# Tuning an antibody Fv against a bacterial HxlR-type helix-turn-helix protein

Target, a bacterial HTH hxlR-type domain-containing protein: MENCGFATALRAIEGKWKVDILCELGKAARRFGRLRQAIPLISEKMLAQQLRELEADGLVSRTTYPEIPPKVVYALTERGAALNVAAAALCKWGEEFGGDNKVRPEARVVAAG

Starting Fv: VH: DVQLQESGPSLVKPSQTLSLTCSVTGDSITNNFYSWIRKFPGNRLEYMGYVFSSGNIYYNPSLKSRISITRDTSKNQYYLDLNSVTTEDTATYYCANNYDFYWGQGTLVTVSA VL: DIVLTQSPATLSVTPGNSVSLSCRASQSVRRNLHWYQQKSHESPRLLIKYASVRESGIPSRFRGRGRGTRFRLSINSVETEDFGMYFCQQTKGDLETFGGGTKLEIK

A model of the two together, with the target as the first chain:
Amino acid sequence: MENCGFATALRAIEGKWKVDILCELGKAARRFGRLRQAIPLISEKMLAQQLRELEADGLVSRTTYPEIPPKVVYALTERGAALNVAAAALCKWGEEFGGDNKVRPEARVVAAG
Amino acid sequence: DVQLQESGPSLVKPSQTLSLTCSVTGDSITNNFYSWIRKFPGNRLEYMGYVFSSGNIYYNPSLKSRISITRDTSKNQYYLDLNSVTTEDTATYYCANNYDFYWGQGTLVTVSA
Amino acid sequence: DIVLTQSPATLSVTPGNSVSLSCRASQSVRRNLHWYQQKSHESPRLLIKYASVRESGIPSRFRGRGRGTRFRLSINSVETEDFGMYFCQQTKGDLETFGGGTKLEIK
């Protein structure tokens, strides 16, 4: 059970906000402030925590550009982009078979493939 | 490559305000969370608060009435003011970068008449 | 507040032997548990982040494991440079907290 690939994927997006973050980064690489603006209900503490977890899981990269002052940008890795494609399939399944009229628009945007 | 350096007085009298400066090099303080942490005699570590990249502040609730954290982005510095100190505020004070886990070298502040 | 309880408080070991340090959280922190080493007159040095990810430059003899409320730091074949204080830190809560530390000392 713990070694199931599906369970592994679910742990990678565990938490309230990871799908929203991955969806936003699927649109473009973003600085922290732009991510926060795009997800207005997330606290700064929670955004940072979720980004650190996503980076530790290899789904998001954090790049510091050597400008003055240094510019930091978050982006999907190849692995993160692949997870967004898989999440799209789950979103479509949820819309079709979930029996619930409440659908998260952000997950459907991630599904655009 | 990121370095944090604490500065300020090493001795403060009871009832006065303890004021410290953290100077950051190698990164902009707007790219990360920066915090104040203190270590008491006896090795207890306490997280005092942090300034977010936006400039918003989180304070440890136990210090909320006495603490102020501010920053000056043009100097790439952030500050700690702790009001109405007692001998129980004697500790080594560290500044730290929350996302990347960098710490300053620490500065011992003794509160003594 | 999320309380972290470290055990043992002091651990005496002969260099070359292996040790295991414990950190227990009062509620689940998932993987948001980090380990530091602090030697006398130095700032804390990050060893392990997110329970099991070794920081760059940290020797492979340091290994972390655990999730939820129970975490361990193992040091295989302790070297003389490993003696000092070890702290765990959780970053899940709004207020981040530290354990009370384990002193690793020569037997």

The site is mostly helical and rich in charge. In the starting model, VH F33, Y50 and F52 pack around target E44 and K45, while CDR-H3 reaches target R52, E55 and R62. On the VL side, R30, R31 and E96 form salt bridges with target E53, D57 and K45, respectively.

All structures and binding outcomes here are computed, not measured. Binder residues are marked VH or VL and numbered sequentially along each chain. Each candidate is built on the current lead and compared with it.

## VH S53->E

Compared with the starting design, VH S53->E produces about equivalent predicted binding. This CDR-H2 serine only grazes target F32 and E44. Glutamate packs against F32 but brings its negative charge close to E44, and VL E96 gains a salt bridge with target R52. The gains and the repulsion may cancel, and the change is not kept.

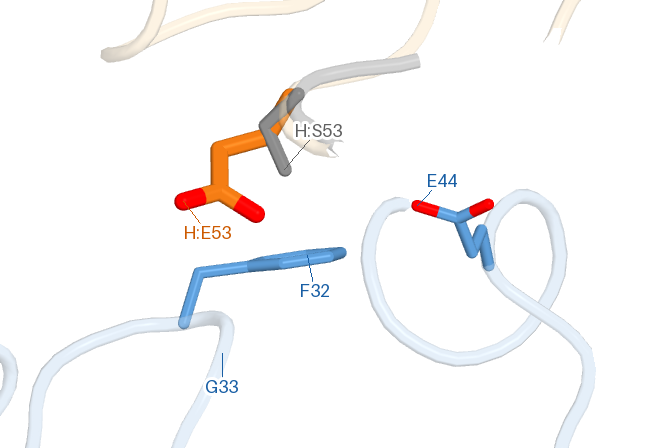
VH S53->E beside target F32, G33 and E44, with the old side chain in gray, the new one in orange and target residues in blue. Dashes in these pictures mark polar contacts in a single prediction; the text follows the consensus of the predictions, so the two can differ.

## VH G26->E

VH G26->E is probably a neutral change for predicted binding. This CDR-H1 position hardly reaches target P70 as either glycine or glutamate, so the added charge has no evident partner. The starting design remains the current lead.

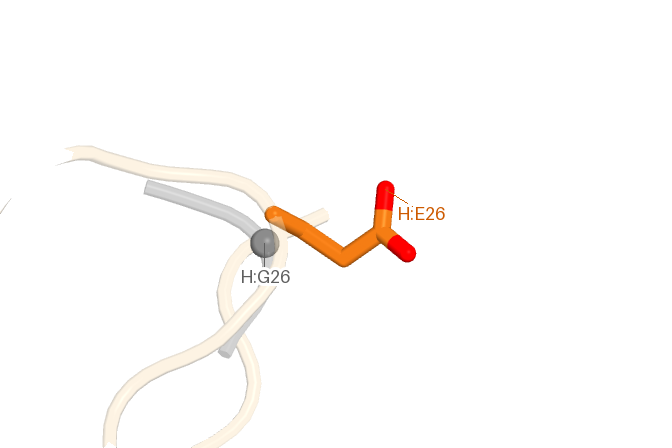
VH G26->E, with no target residue close enough to draw.

## VH N98->Q

The candidate bearing VH N98->Q performs about like the current lead in the prediction. The CDR-H3 asparagine hydrogen-bonds to target R52 through its backbone, whereas glutamine makes only slight contact. Elsewhere, VL R67 no longer sits near the like charge of target R11, which may offset that loss. Asparagine stays.

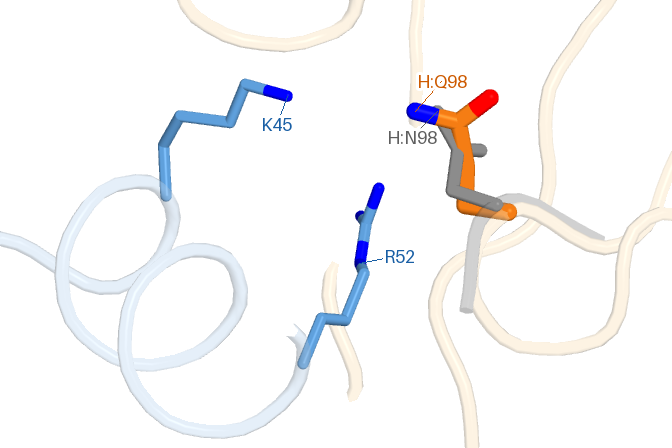
VH N98->Q with target K45 and R52.

## VH F52->M

Predicted binding after VH F52->M is stronger. The CDR-H2 phenylalanine packs on target E44 and K45, while the slimmer, more flexible methionine packs on E44 alone.

The neighbors shift too. The backbones of VH S53 and VL K92 gain hydrogen bonds to target E44 and Q49, respectively. VH N56 loses its bond to E44, and at target K45, VL G93 loses a backbone bond and VL E96 its packing. Removing the rigid ring may let the loops settle better overall. This candidate becomes the current lead.

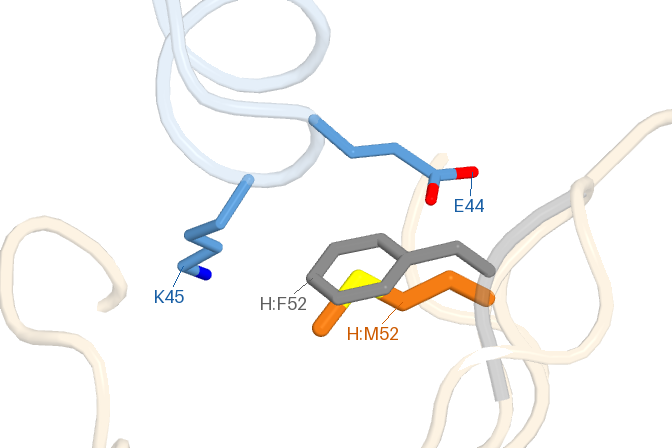
VH F52->M with target E44 and K45.

## VH S54->T

The modeled complex suggests that VH S54->T greatly loosens binding. This CDR-H2 serine hydrogen-bonds to target E44 through its backbone and side chain. Threonine keeps that bonding and adds packing, so the contacts don't explain the drop. Its extra methyl group may fit the loop poorly. Serine stays.

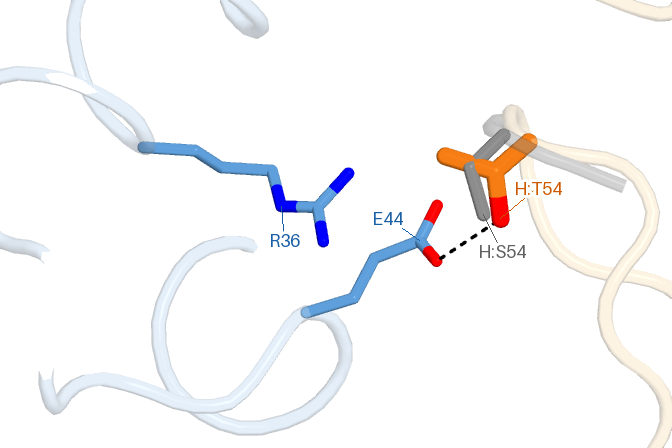
VH S54->T with target R36 and E44.

## VH S53->E alongside VH M52

On this prediction, VH S53->E would now make binding stronger. Glutamate keeps the backbone hydrogen bond to target E44 and adds packing on target F32, while VH N56 regains its bond to E44. The close approach of like charges seen earlier is absent, perhaps because the neighboring methionine alters how the loop sits.

A neutral change can be worth retesting once a neighbor changes. The current lead now carries VH M52 and E53.

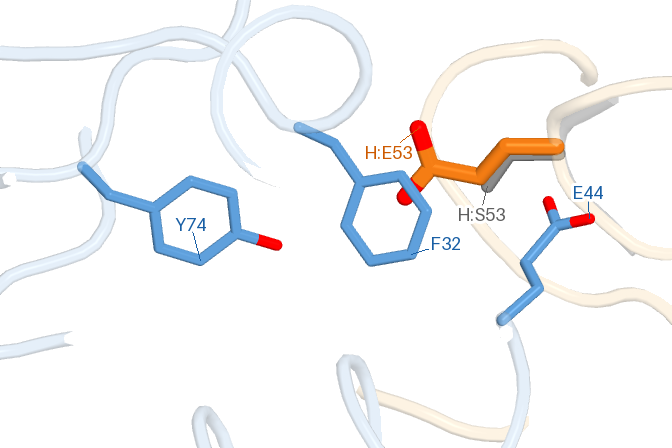
VH S53->E with target F32, E44 and Y74.

## VH Y50->H

Against the current lead, VH Y50->H gives far looser predicted binding. This CDR-H2 tyrosine packs on target K45, and an aromatic face suits the long hydrocarbon stem of a lysine. The smaller, more polar histidine may not supply that surface, but its complex is too uncertain to inspect. The change is dropped.

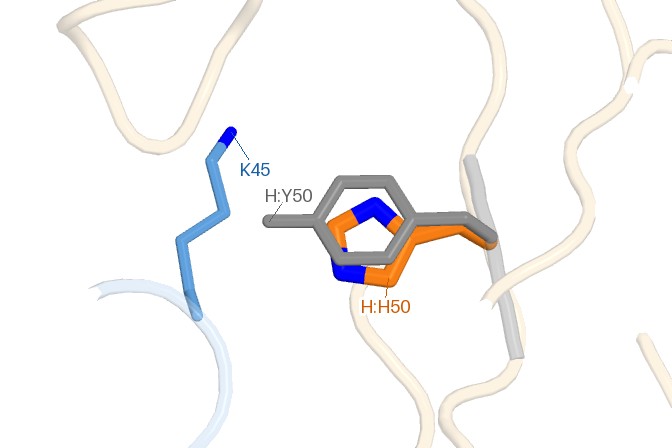
VH Y50->H with target K45.

## VH F33->L

VH F33->L probably makes a much worse binder, going by the prediction. In CDR-H1, the phenylalanine lies against target F32, E44, K45 and A48. Leucine yields no reliable placement of the Fv, which suggests that hydrophobicity alone cannot replace the ring's shape. Phenylalanine stays.

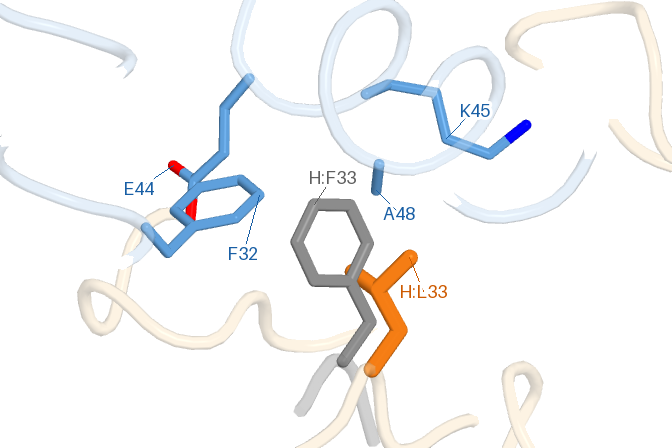
VH F33->L with target F32, E44, K45 and A48.

## VH S54->R

The candidate bearing VH S54->R falls far short of the current lead in predicted binding. Arginine might seem a natural partner for target E44, but the serine's hydrogen bonding gives way to a complex that cannot be modeled with confidence. As with threonine, extra bulk may be the problem. The change is dropped.

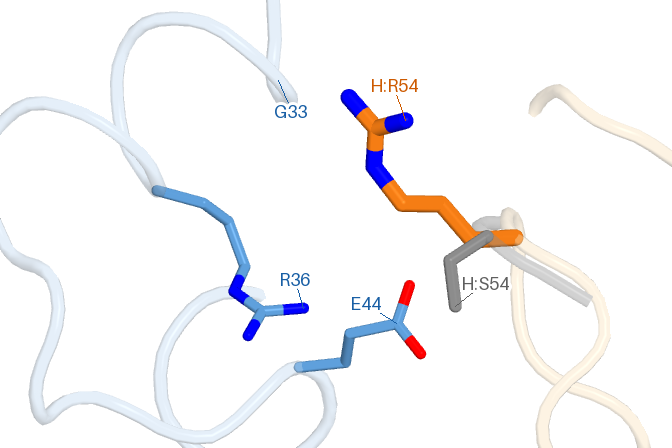
VH S54->R with target G33, R36 and E44.

## VL R31->H

Binding after VL R31->H is predicted to be weaker. The CDR-L1 arginine forms a salt bridge with target D57, though it also lies near the positive target K18. Histidine gives up both and packs on target E53, while VL Y50 gains a hydrogen bond to target R52. The salt bridge seems worth more than those compensations, so arginine stays.

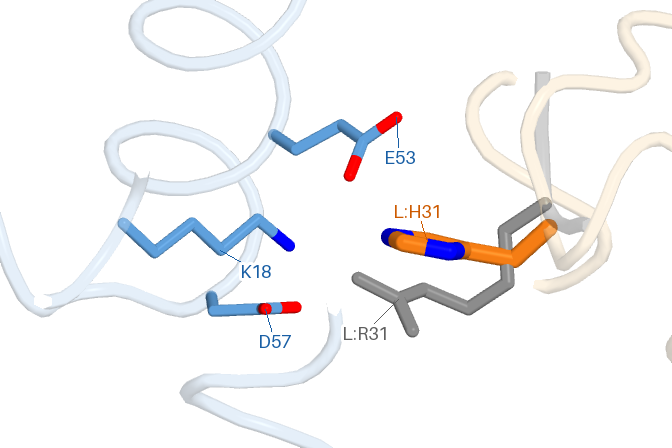
VL R31->H with target K18, E53 and D57.

## VH E53->R

The model suggests that VH E53->R loosens binding. Arginine retains the packing on target F32 and the backbone bond to target E44. It adds a hydrogen bond to target Y74, and VL Y50 gains one to target R52.

However, VH F33 loses its packing on F32, and VH N56 its bond to E44. The longer, oppositely charged side chain may gain its contact at its neighbors' expense. Glutamate stays.

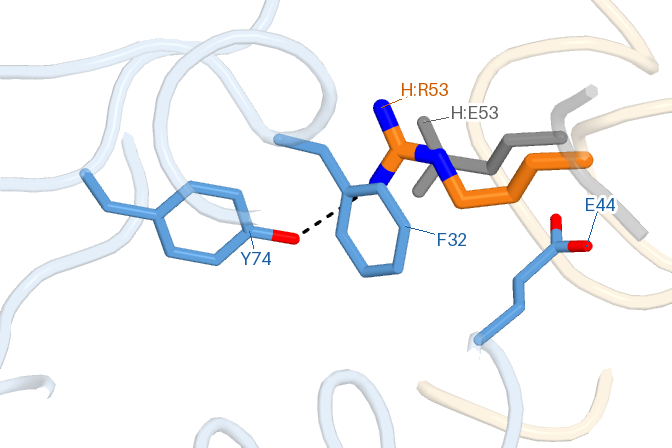
VH E53->R with target F32, E44 and Y74.

## VL G93->R

On this prediction, VL G93->R would make binding much weaker. Either residue only brushes target K45 from CDR-L3, so the damage looks indirect. VH F33 loses its packing on target F32, while VH N56 and VL R30 lose hydrogen bonds to target E44 and Q49, respectively. The loop may need glycine's small size or backbone freedom. The change is dropped.

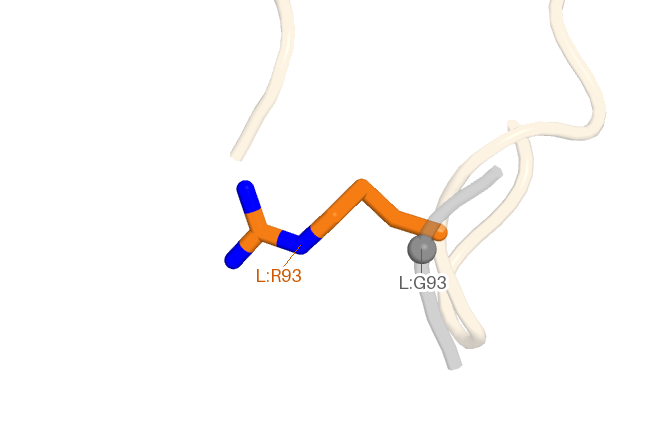
VL G93->R, with no target residue near enough to show.

## VH F33->Y

Compared with the current lead, VH F33->Y produces much looser predicted binding. Tyrosine hydrogen-bonds to target R52 and still packs on A48, but loses the packing on target F32, E44 and K45. VH E53 also ends up near the like charge of E44, although VL R67 is relieved of its closeness to target R11.

Taken with the leucine result, this suggests the spot wants a flat ring without a polar tip. Phenylalanine stays.

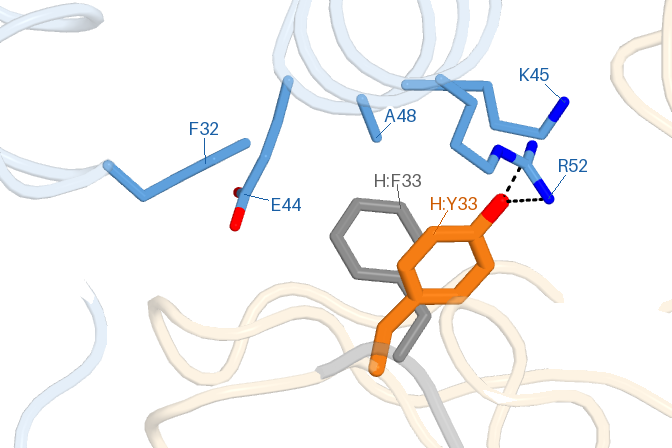
VH F33->Y with target F32, E44, K45, A48 and R52.

## VH S54->G

VH S54->G is predicted to make a much worse binder. Glycine removes the hydroxyl that bonds to target E44, and no trustworthy complex emerges. Avoiding bulk is therefore not enough: the position appears to need both serine's compactness and its hydroxyl. The current lead stands.

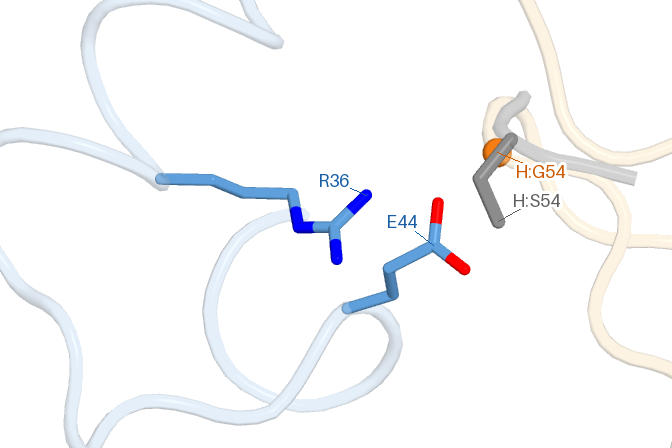
VH S54->G with target R36 and E44.

## VH N98->D

The candidate bearing VH N98->D outperforms the current lead in predicted binding. By now the asparagine makes only marginal contact with target R52, and the similarly sized aspartate forms a salt bridge with it. Since uncharged glutamine made little difference earlier, the charge is the likely reason. This becomes the current lead.

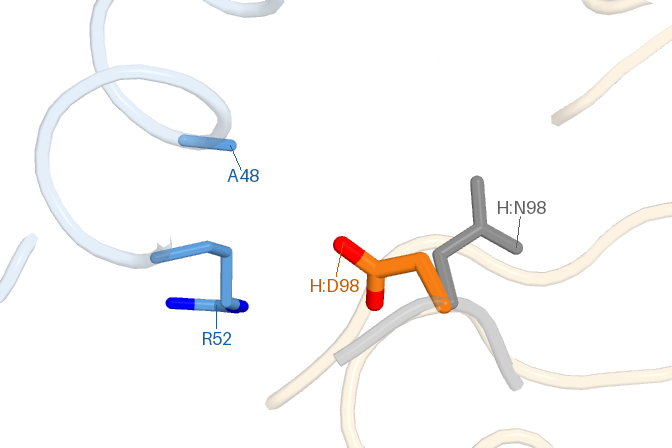
VH N98->D with target A48 and R52.

## VH N32->D

Modeled binding after VH N32->D is stronger. This CDR-H1 asparagine hydrogen-bonds to target R62, and aspartate trades that for a salt bridge with target R52. Arginine's broad charged group can engage several partners, which may be why VH D32 helps even with VH D98 in place. The change is kept.

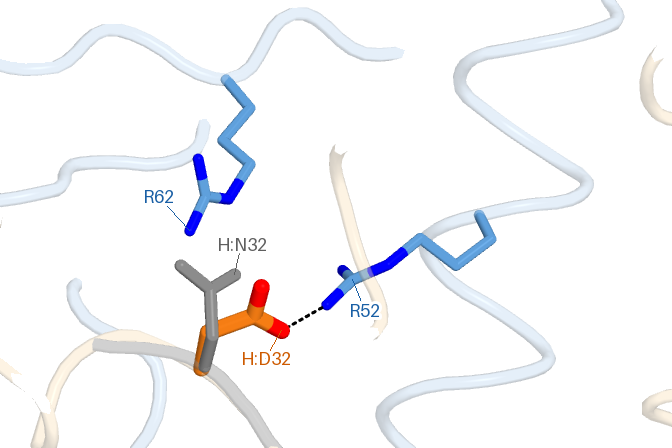
VH N32->D with target R52 and R62.

## The resulting design

The best design combines VH N32->D, F52->M, S53->E and N98->D, with VL unchanged. Its interface is modeled confidently, and its predicted binding is far better than the starting design's.

Final Fv: VH: DVQLQESGPSLVKPSQTLSLTCSVTGDSITNDFYSWIRKFPGNRLEYMGYVMESGNIYYNPSLKSRISITRDTSKNQYYLDLNSVTTEDTATYYCANDYDFYWGQGTLVTVSA VL: DIVLTQSPATLSVTPGNSVSLSCRASQSVRRNLHWYQQKSHESPRLLIKYASVRESGIPSRFRGRGRGTRFRLSINSVETEDFGMYFCQQTKGDLETFGGGTKLEIK

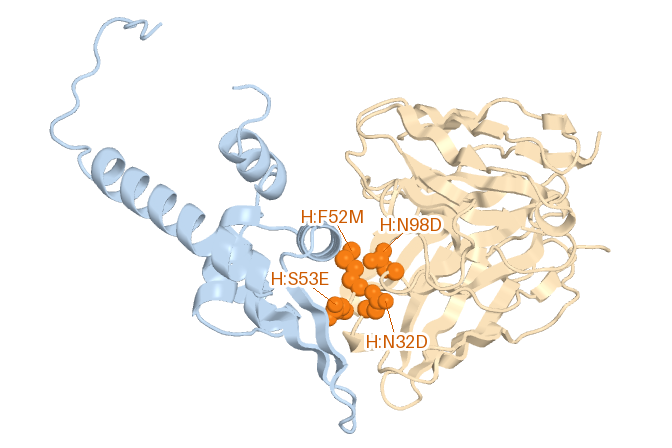
The whole final complex, with the target in pale blue, the binder in pale orange and the side chains that differ from the start as orange spheres.

## What this target wants

The predictions favor short acidic side chains at VH 32 and 98, facing target R52. Around target E44, K45 and A48, they favor phenylalanine at VH 33, tyrosine at VH 50 and flexible methionine at VH 52. With that methionine present, glutamate suits VH 53 beside target F32, and VH 54 needs serine's compact hydroxyl for E44.

In VL, they favor arginine at 31 for target D57 and glycine at 93. VH N31 and Y99 and VL R30, N32 and E96 also carry the modeled interface, but were never varied.

The changes they disfavor reshape the rings at VH 33 or 50, enlarge or remove the side chain at VH 54, put arginine at VH 53 or VL 93, or give up the salt bridge to target D57. A new hydrogen bond is a poor trade in these models when it costs established packing.